User: How does a binder cover exposed hydrophobic strands when acidic side chains sit right beside them? That is the problem at this site on an SseB protein N-terminal domain-containing protein from Pseudonocardiaceae. The binder is a nanobody, numbered sequentially.

Target: MAYVPATVVAEDVAFELRRTAEGGLALPAYSTLDDLVRCCGPRQRWVSVRTEGVAECARACGADVVLWDVALPEEAFR

Starting nanobody: QVQLVESGGGLVQAGGSLRLSCAASGSTSNIKSMGWYRQAPGKQRELVAAITSLGVETYADSVKGRFTISRDNAKNTVYLQMNSLKPGDTAVYYCNLRREVGGGTVRYWGQGTQVTVSS

Predicted starting complex, target first:
């Protein structure tokens, strides 16, 4: 399973995309829930998906790249 | 029209497990998601778990780590594995299906299956 930052609003999944330095959009994904909590903080909302499905999620939401296990600066924590 | 048939509800002791099933039939093209809601007496219906056409799983905070949703696409069937059941999980569980029809989203509901968790 992959753990992906997202908010669920009225049963719709909204992925929390990040801007890259090049100005594109990234879909963050985490190999374990512990990694997500360490990298994004304990209040980060998330959804799960089979790891092989992450690329399809990125395409579906318009992300240019998937970034695995990337830590947010602490001021970006929820 | 879509018909949803739930099964697997019942009475179980706290700490026990149940597995719910929901089979969809009828006009099942363009499914957006399938999932489970629950409603206890005097409370509003709440989302328990859902799985999208992309296989994205969502869970209510109160069931994360205890409940697992899965889907058999060939049978248009969704399952809810409920482990470590608590008395607070007592409710009628409703299957829900969302599909795209004519540029809009349509929701379908099952008749519900009772889950009762005794202490």
């Amino acid at each position: 399973m992959a753990y992906v930052p997202a908010t669920v609003v009225a049963e719709d999944v909204a992925f929390e995309l990040r801007r890259t330095a090049e100005g594109g959009l990234a879909l963050p994904a985490y190999s374990t829930l512990d990694d997500l909590v360490r990298c994004c903080g304990p209040r980060q909302r998330w959804v799960s998906v089979r790891t092989e499905g992450v690329a399809e999620c990125a395409r579906a939401c318009g992300a240019d790249v998937v970034l695995w296990d990337v830590a947010l600066p602490e001021e970006a924590f929820r | 029209q879509v018909q949803l048939v739930e099964s697997g509800g019942g009475l179980v002791q706290a700490g026990g497990s149940l597995r719910l099933s929901c089979a969809a039939s009828g006009s099942t093209s363009n499914i957006k998601s399938m999932g489970w809601y629950r409603q206890a007496p005097g409370k509003q219906r709440e989302l328990v778990a859902a799985i999208t056409s992309l296989g994205v799983e969502t869970y209510a905070d109160s069931v994360k780590g205890r409940f697992t949703i899965s889907r058999d696409n060939a049978k248009n069937t969704v399952y809810l594995q409920m482990n470590s059941l608590k008395p607070g999980d007592t409710a009628v569980y409703y299957c829900n299906l969302r599909r795209e029809v004519g540029g809009g989203t349509v929701r379908y509901w099952g008749q519900g299956t009772q889950v009762t968790v005794s202490s």

Reply: Initially, the nanobody's CDR2 lies against target Val8, Val13, Val47 and Val49, while its Lys32, Arg98 and Arg107 form salt bridges with target Glu11 or Asp12. Every structure and outcome here is a prediction, with nothing measured. Each step swaps nanobody residues in the best design so far and is compared with it.

User: Is Ser29→Phe with Glu57→Met predicted to bind less well than the start?

Reply: No, better binding is predicted, and both swaps are carried forward. Position 57 in CDR2 keeps its backbone hydrogen bond to target Ser48, and methionine adds packing against target Met1, Ser48 and Val49. A flexible nonpolar chain plausibly suits that surface. Position 29 in CDR1 makes no steady contact either way, though its share cannot be separated.

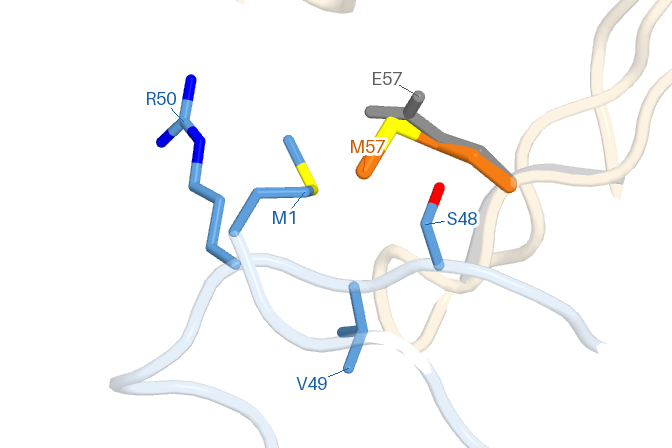
Glu57→Met beside target Met1, Ser48 and Val49, with the old side chain gray, the new one orange and the target blue. Dashes in these pictures mark polar contacts in a single prediction; only those that persist from model to model count as bonds in the text.

User: True or false: Met57→Leu would favor predicted binding.

Reply: False; it would strongly disfavor it. The variant has no reliable pose. Leucine is also hydrophobic, so methionine's unbranched reach toward target Met1 and Val49 may be what matters.

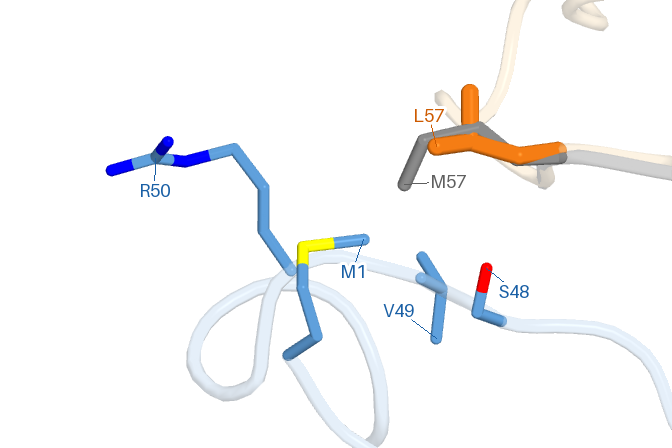
Met57→Leu near target Met1, Ser48 and Val49.

User: Assuming Ala50→Lys with Val56→Phe were built, would it beat the best design so far?

Reply: Probably not; it is predicted to fall far short, with no trustworthy placement. In CDR2, Ala50 only grazes target Glu11, while Val56 nestles against target Val13 and Val47. Either larger side chain could crowd the interface.

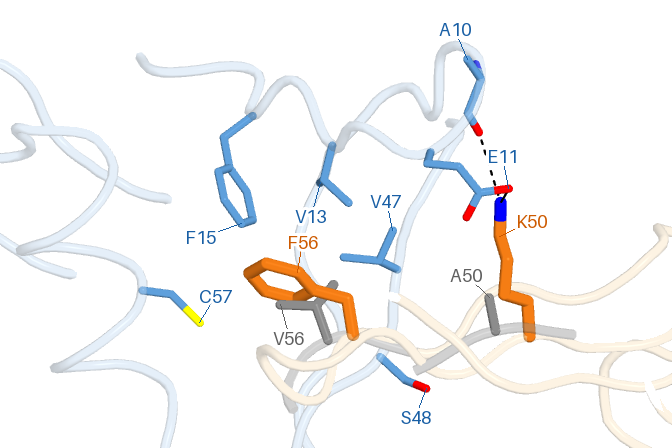
Ala50→Lys and Val56→Phe near target Glu11, Val13 and Val47.

User: Is weaker binding predicted for Arg107→Thr?

Reply: No, comparable binding is expected, and Arg107 stays. This CDR3 position loses its salt bridge to target Glu11, but the nanobody's Asn96 and Ala50 gain contacts with that glutamate, perhaps compensating.

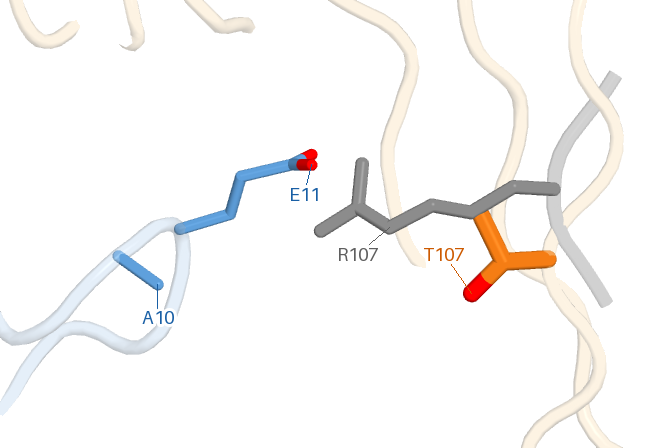
Arg107→Thr near target Ala10 and Glu11.

User: True or false: Glu100→Lys would favor predicted binding.

Reply: True, and the swap is kept. Neither residue at this CDR3 position steadily touches the target, so contacts do not explain the gain. More positive charge may suit the acidic site from a distance.

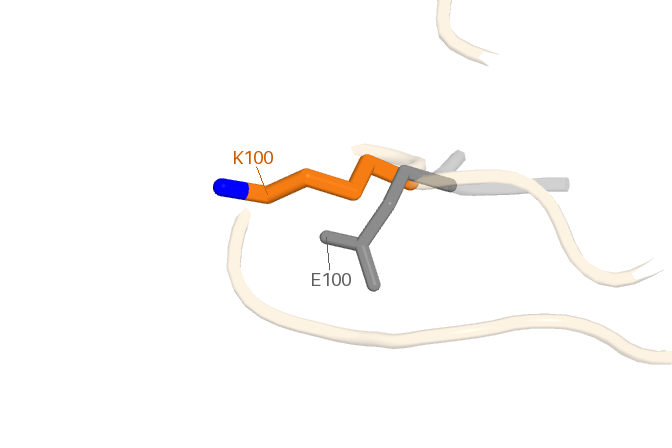
Glu100→Lys, with no target residue close enough to draw.

User: Would Tyr59→Met with Asn96→Ser come out ahead?

Reply: Probably not; it is predicted to fall well behind. Position 59 in CDR2 loses its faint touch on target Ser48, while position 96 in CDR3 still brushes target Glu11. Elsewhere, the nanobody's Met57 and Thr58 lose some packing, and its Arg98 loses a hydrogen bond to the target Glu11 backbone. Either original residue may support its neighbors.

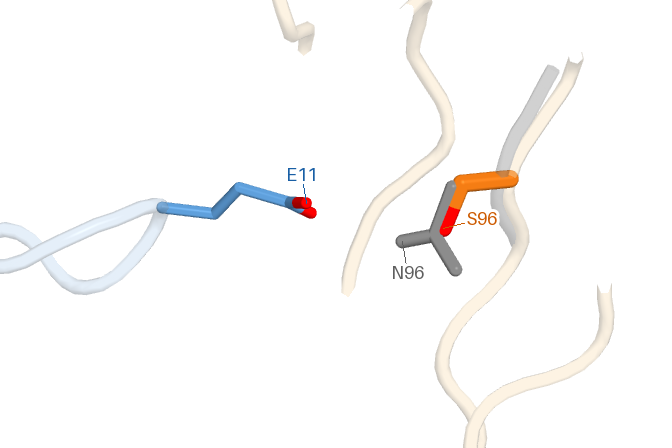
Asn96→Ser beside target Glu11.

User: Is Thr52→Asn with Thr58→Phe predicted to bind less well?

Reply: No, better binding is expected, and both CDR2 swaps are carried forward. Thr58 contacts target Val8 and Val47; phenylalanine also covers target Glu11 and Val13, plausibly burying more nonpolar surface. Position 52 just skims target Val13 before and after, and the nanobody's Leu54 gains contact with target Ala60. Neither swap is tested alone.

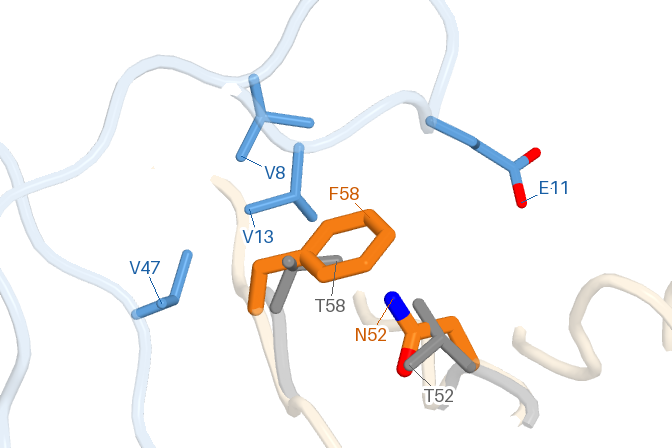
Thr52→Asn and Thr58→Phe near target Val8, Glu11, Val13 and Val47.

User: True or false: Ser33→Phe with Val56→Thr would favor predicted binding.

Reply: False; it would sharply disfavor it, leaving the pose uncertain. Ser33 in CDR1 hydrogen-bonds to target Glu11, which phenylalanine cannot do. Threonine resembles valine in shape but would bring a hydroxyl among target Val13, Val47 and Val49. Either could be costly.

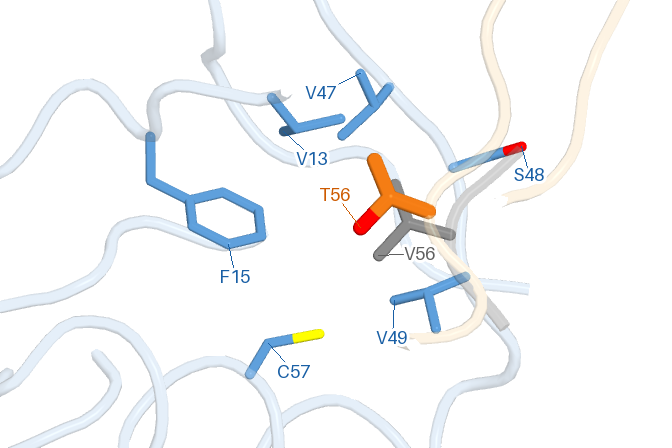
Val56→Thr, laid onto the earlier design's pose, near target Val13, Val47 and Val49.

User: If built, would Leu54→Phe beat the best design so far?

Reply: Probably not; it is predicted to fall far short. Both side chains at this CDR2 position rest on the target helix at Glu56 and Ala60, so the contacts leave the drop unexplained. A rigid ring may fit less comfortably.

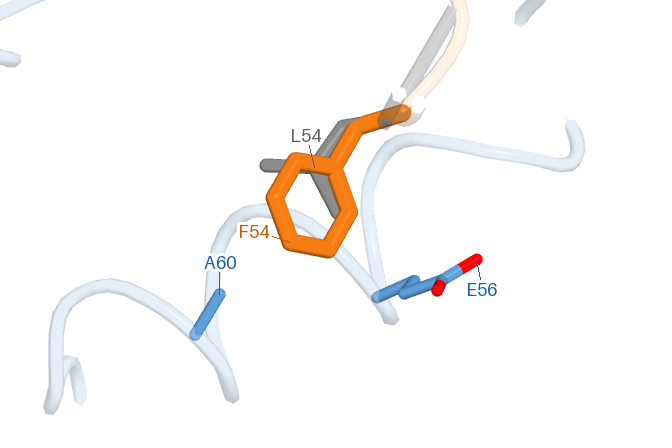
Leu54→Phe against target Glu56 and Ala60.

User: Is weaker binding expected from Phe58→His?

Reply: No, similar binding is predicted, and Phe58 stays. Histidine keeps target Val8 and Val47 but gives up target Glu11 and Val13. The nanobody's Ser33 loses its hydrogen bond, while its Asp61 gains a salt bridge with target Arg45. A smaller, more polar ring seems adequate here.

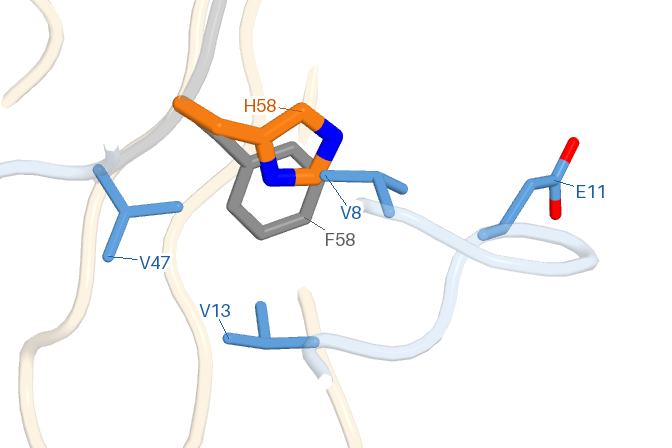
Phe58→His near target Val8, Glu11, Val13 and Val47.

User: True or false: Phe58→Lys with Arg98→Asp would favor predicted binding.

Reply: False; it would heavily disfavor it, and no dependable pose emerges. Lysine replaces the ring covering the target's valines with a charged chain. Aspartate puts negative charge where CDR3's Arg98 pairs with target Glu11 and Asp12. Both are plausible liabilities.

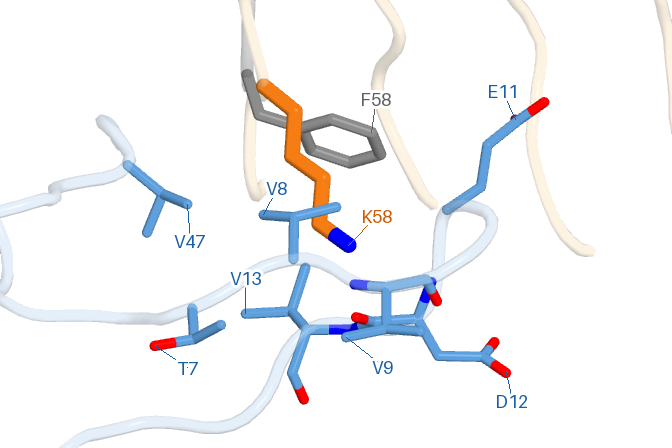
Phe58→Lys, laid onto the earlier design's pose, near target Val8, Glu11, Val13 and Val47.

User: Would an Asn52→Met variant come out ahead?

Reply: Probably not; it is predicted to do much worse. Methionine turns a glancing contact into packing on target Glu11 and Val13, but the nanobody's Leu54, Val56 and Met57 lose target Ala60, Val13 and Val49, respectively. The longer chain may push CDR2 out of its seat.

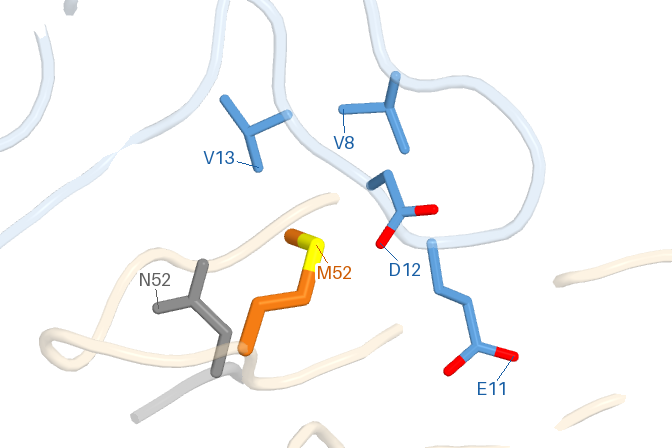
Asn52→Met near target Glu11 and Val13.

User: Is Ser33→Phe with Gly55→Ala expected to bind less well?

Reply: No, comparable binding is predicted, and neither is kept. Phe33 packs against target Glu11 instead of hydrogen-bonding, while the nanobody's Tyr37 and Leu47 lose their packing there. Position 55 in CDR2 still only grazes target Ser48 and Val49. Since Phe33 is tolerated here, Val56→Thr becomes the likelier cause of the earlier drop.

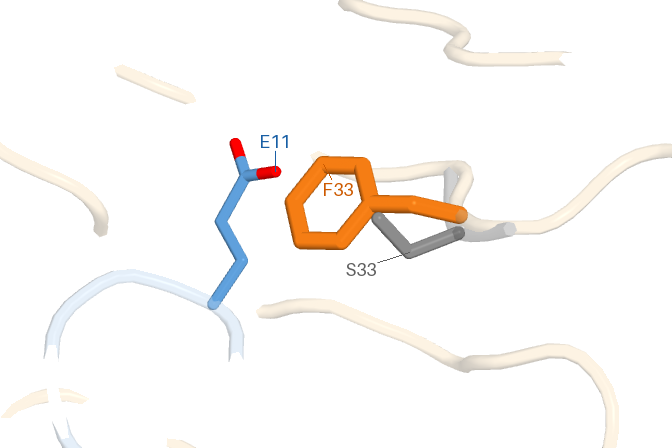
Ser33→Phe beside target Glu11.

User: True or false: Arg98→Ala with Arg107→Lys would favor predicted binding.

Reply: False; it would disfavor it. Lys107 preserves the salt bridge to target Glu11, but Ala98 gives up arginine's packing, hydrogen bond and salt bridges at target Glu11 and Asp12. Position 107 tolerates even threonine, so losing Arg98 is the likelier cause.

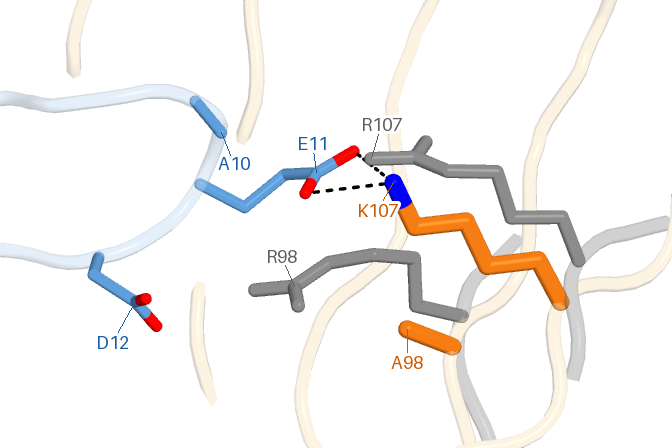
Arg98→Ala and Arg107→Lys near target Glu11 and Asp12.

User: Assuming Gly55→Asp with Phe58→Ile were built, would it beat the best design so far?

Reply: Probably not; it is predicted to fall short. Ile58 keeps target Val8, Glu11 and Val13 but loses target Val47, which both rings reach. Asp55 adds only a faint touch on target Arg50, and the nanobody's Leu54 and Val56 lose some packing. Either swap could be responsible.

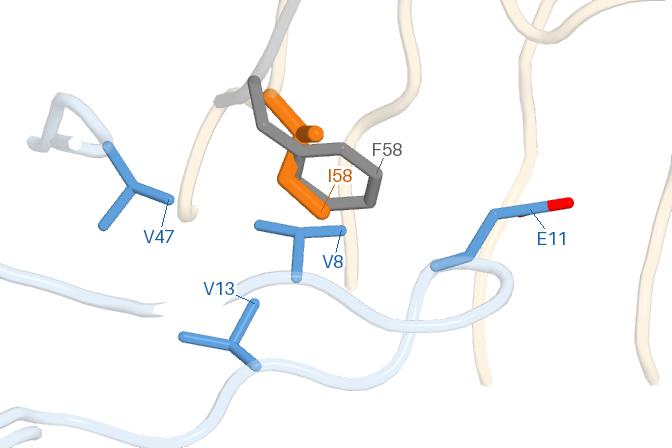
Phe58→Ile near target Val8, Glu11, Val13 and Val47.

User: Is weaker binding predicted for Asn52→Tyr with Gly55→Lys?

Reply: Yes, much weaker binding is predicted. Tyr52 packs against target Glu11 and Val13 and hydrogen-bonds to the Glu11 backbone; Lys55 gains a backbone hydrogen bond with target Arg50 and a salt bridge with target Glu56. Yet the nanobody's Ser33 and Leu47 lose contacts with target Glu11, and its Leu54 loses target Glu56. As with Met52, added bulk may displace better contacts.

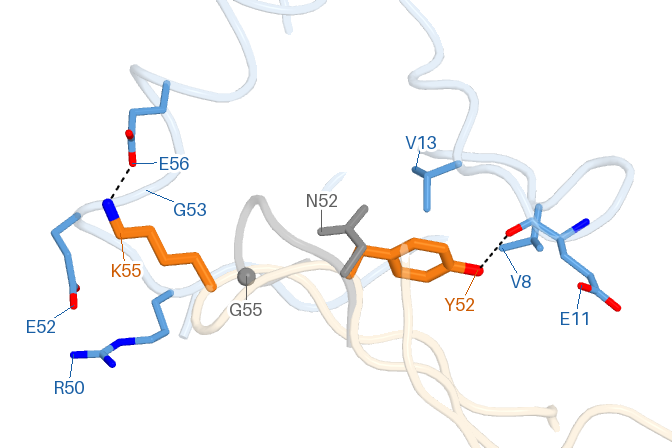
Asn52→Tyr and Gly55→Lys near target Glu11, Val13, Arg50 and Glu56.

User: True or false: Val56→Phe with Tyr59→Ile would favor predicted binding.

Reply: False; it would greatly disfavor it, and the nanobody cannot be placed with confidence. Phenylalanine may overfill valine's space among target Val13, Val47 and Val49. Tyr59 hardly meets target Ser48, but its earlier replacement also accompanies a large drop, so the blame is unresolved.

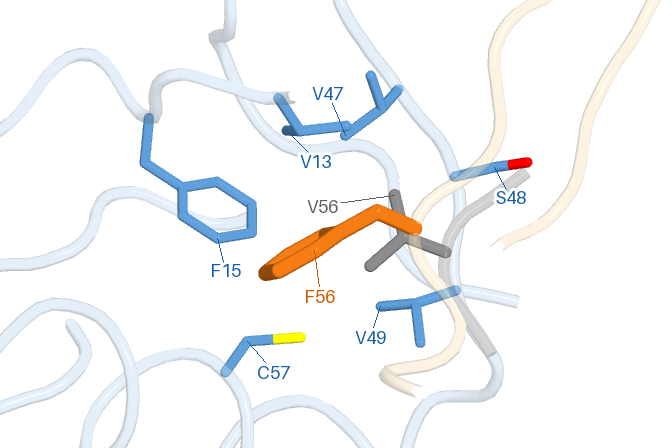
Val56→Phe, laid onto the earlier design's pose, near target Val13, Val47 and Val49.

User: Which design is best overall, and what does this target want?

Reply: The best carries Ser29→Phe, Thr52→Asn, Glu57→Met, Thr58→Phe and Glu100→Lys. It is predicted to bind far better than the start, with a confidently modelled interface.

Final nanobody: QVQLVESGGGLVQAGGSLRLSCAASGSTFNIKSMGWYRQAPGKQRELVAAINSLGVMFYADSVKGRFTISRDNAKNTVYLQMNSLKPGDTAVYYCNLRRKVGGGTVRYWGQGTQVTVSS

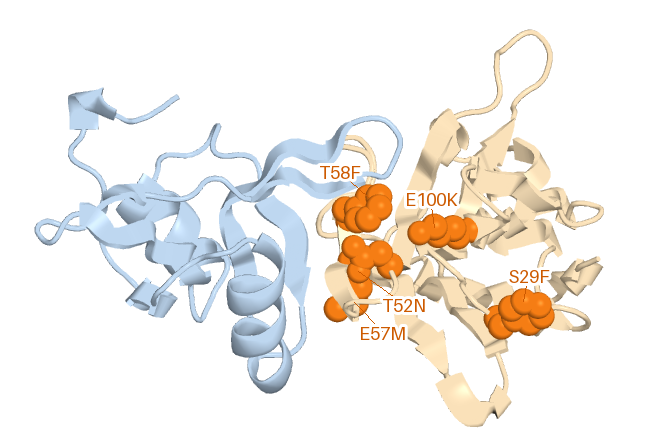
The final complex, with the target pale blue, the nanobody pale orange and side chains that differ from the start as orange spheres.

The predictions favor a closely fitted, largely nonpolar CDR2: leucine at 54 against the target helix, valine at 56 among the target's valines, methionine at 57 along target Ser48 and Val49, and a ring at 58 over target Val8 and Val47. For target Glu11 and Asp12, they favor the nanobody's Arg98, with Ser33 and Tyr37 hydrogen-bonding to the glutamate. Lysine is preferred to glutamate at 100, while 107 is more forgiving.

They disfavor a long side chain at 52, phenylalanine at 54 and leucine at 57. On less certain evidence from paired swaps, they also disfavor charge at 55 or 58, bulk or polarity at 56, and replacing Tyr59 or Arg98. Extra contacts seem to help only when the existing ones survive.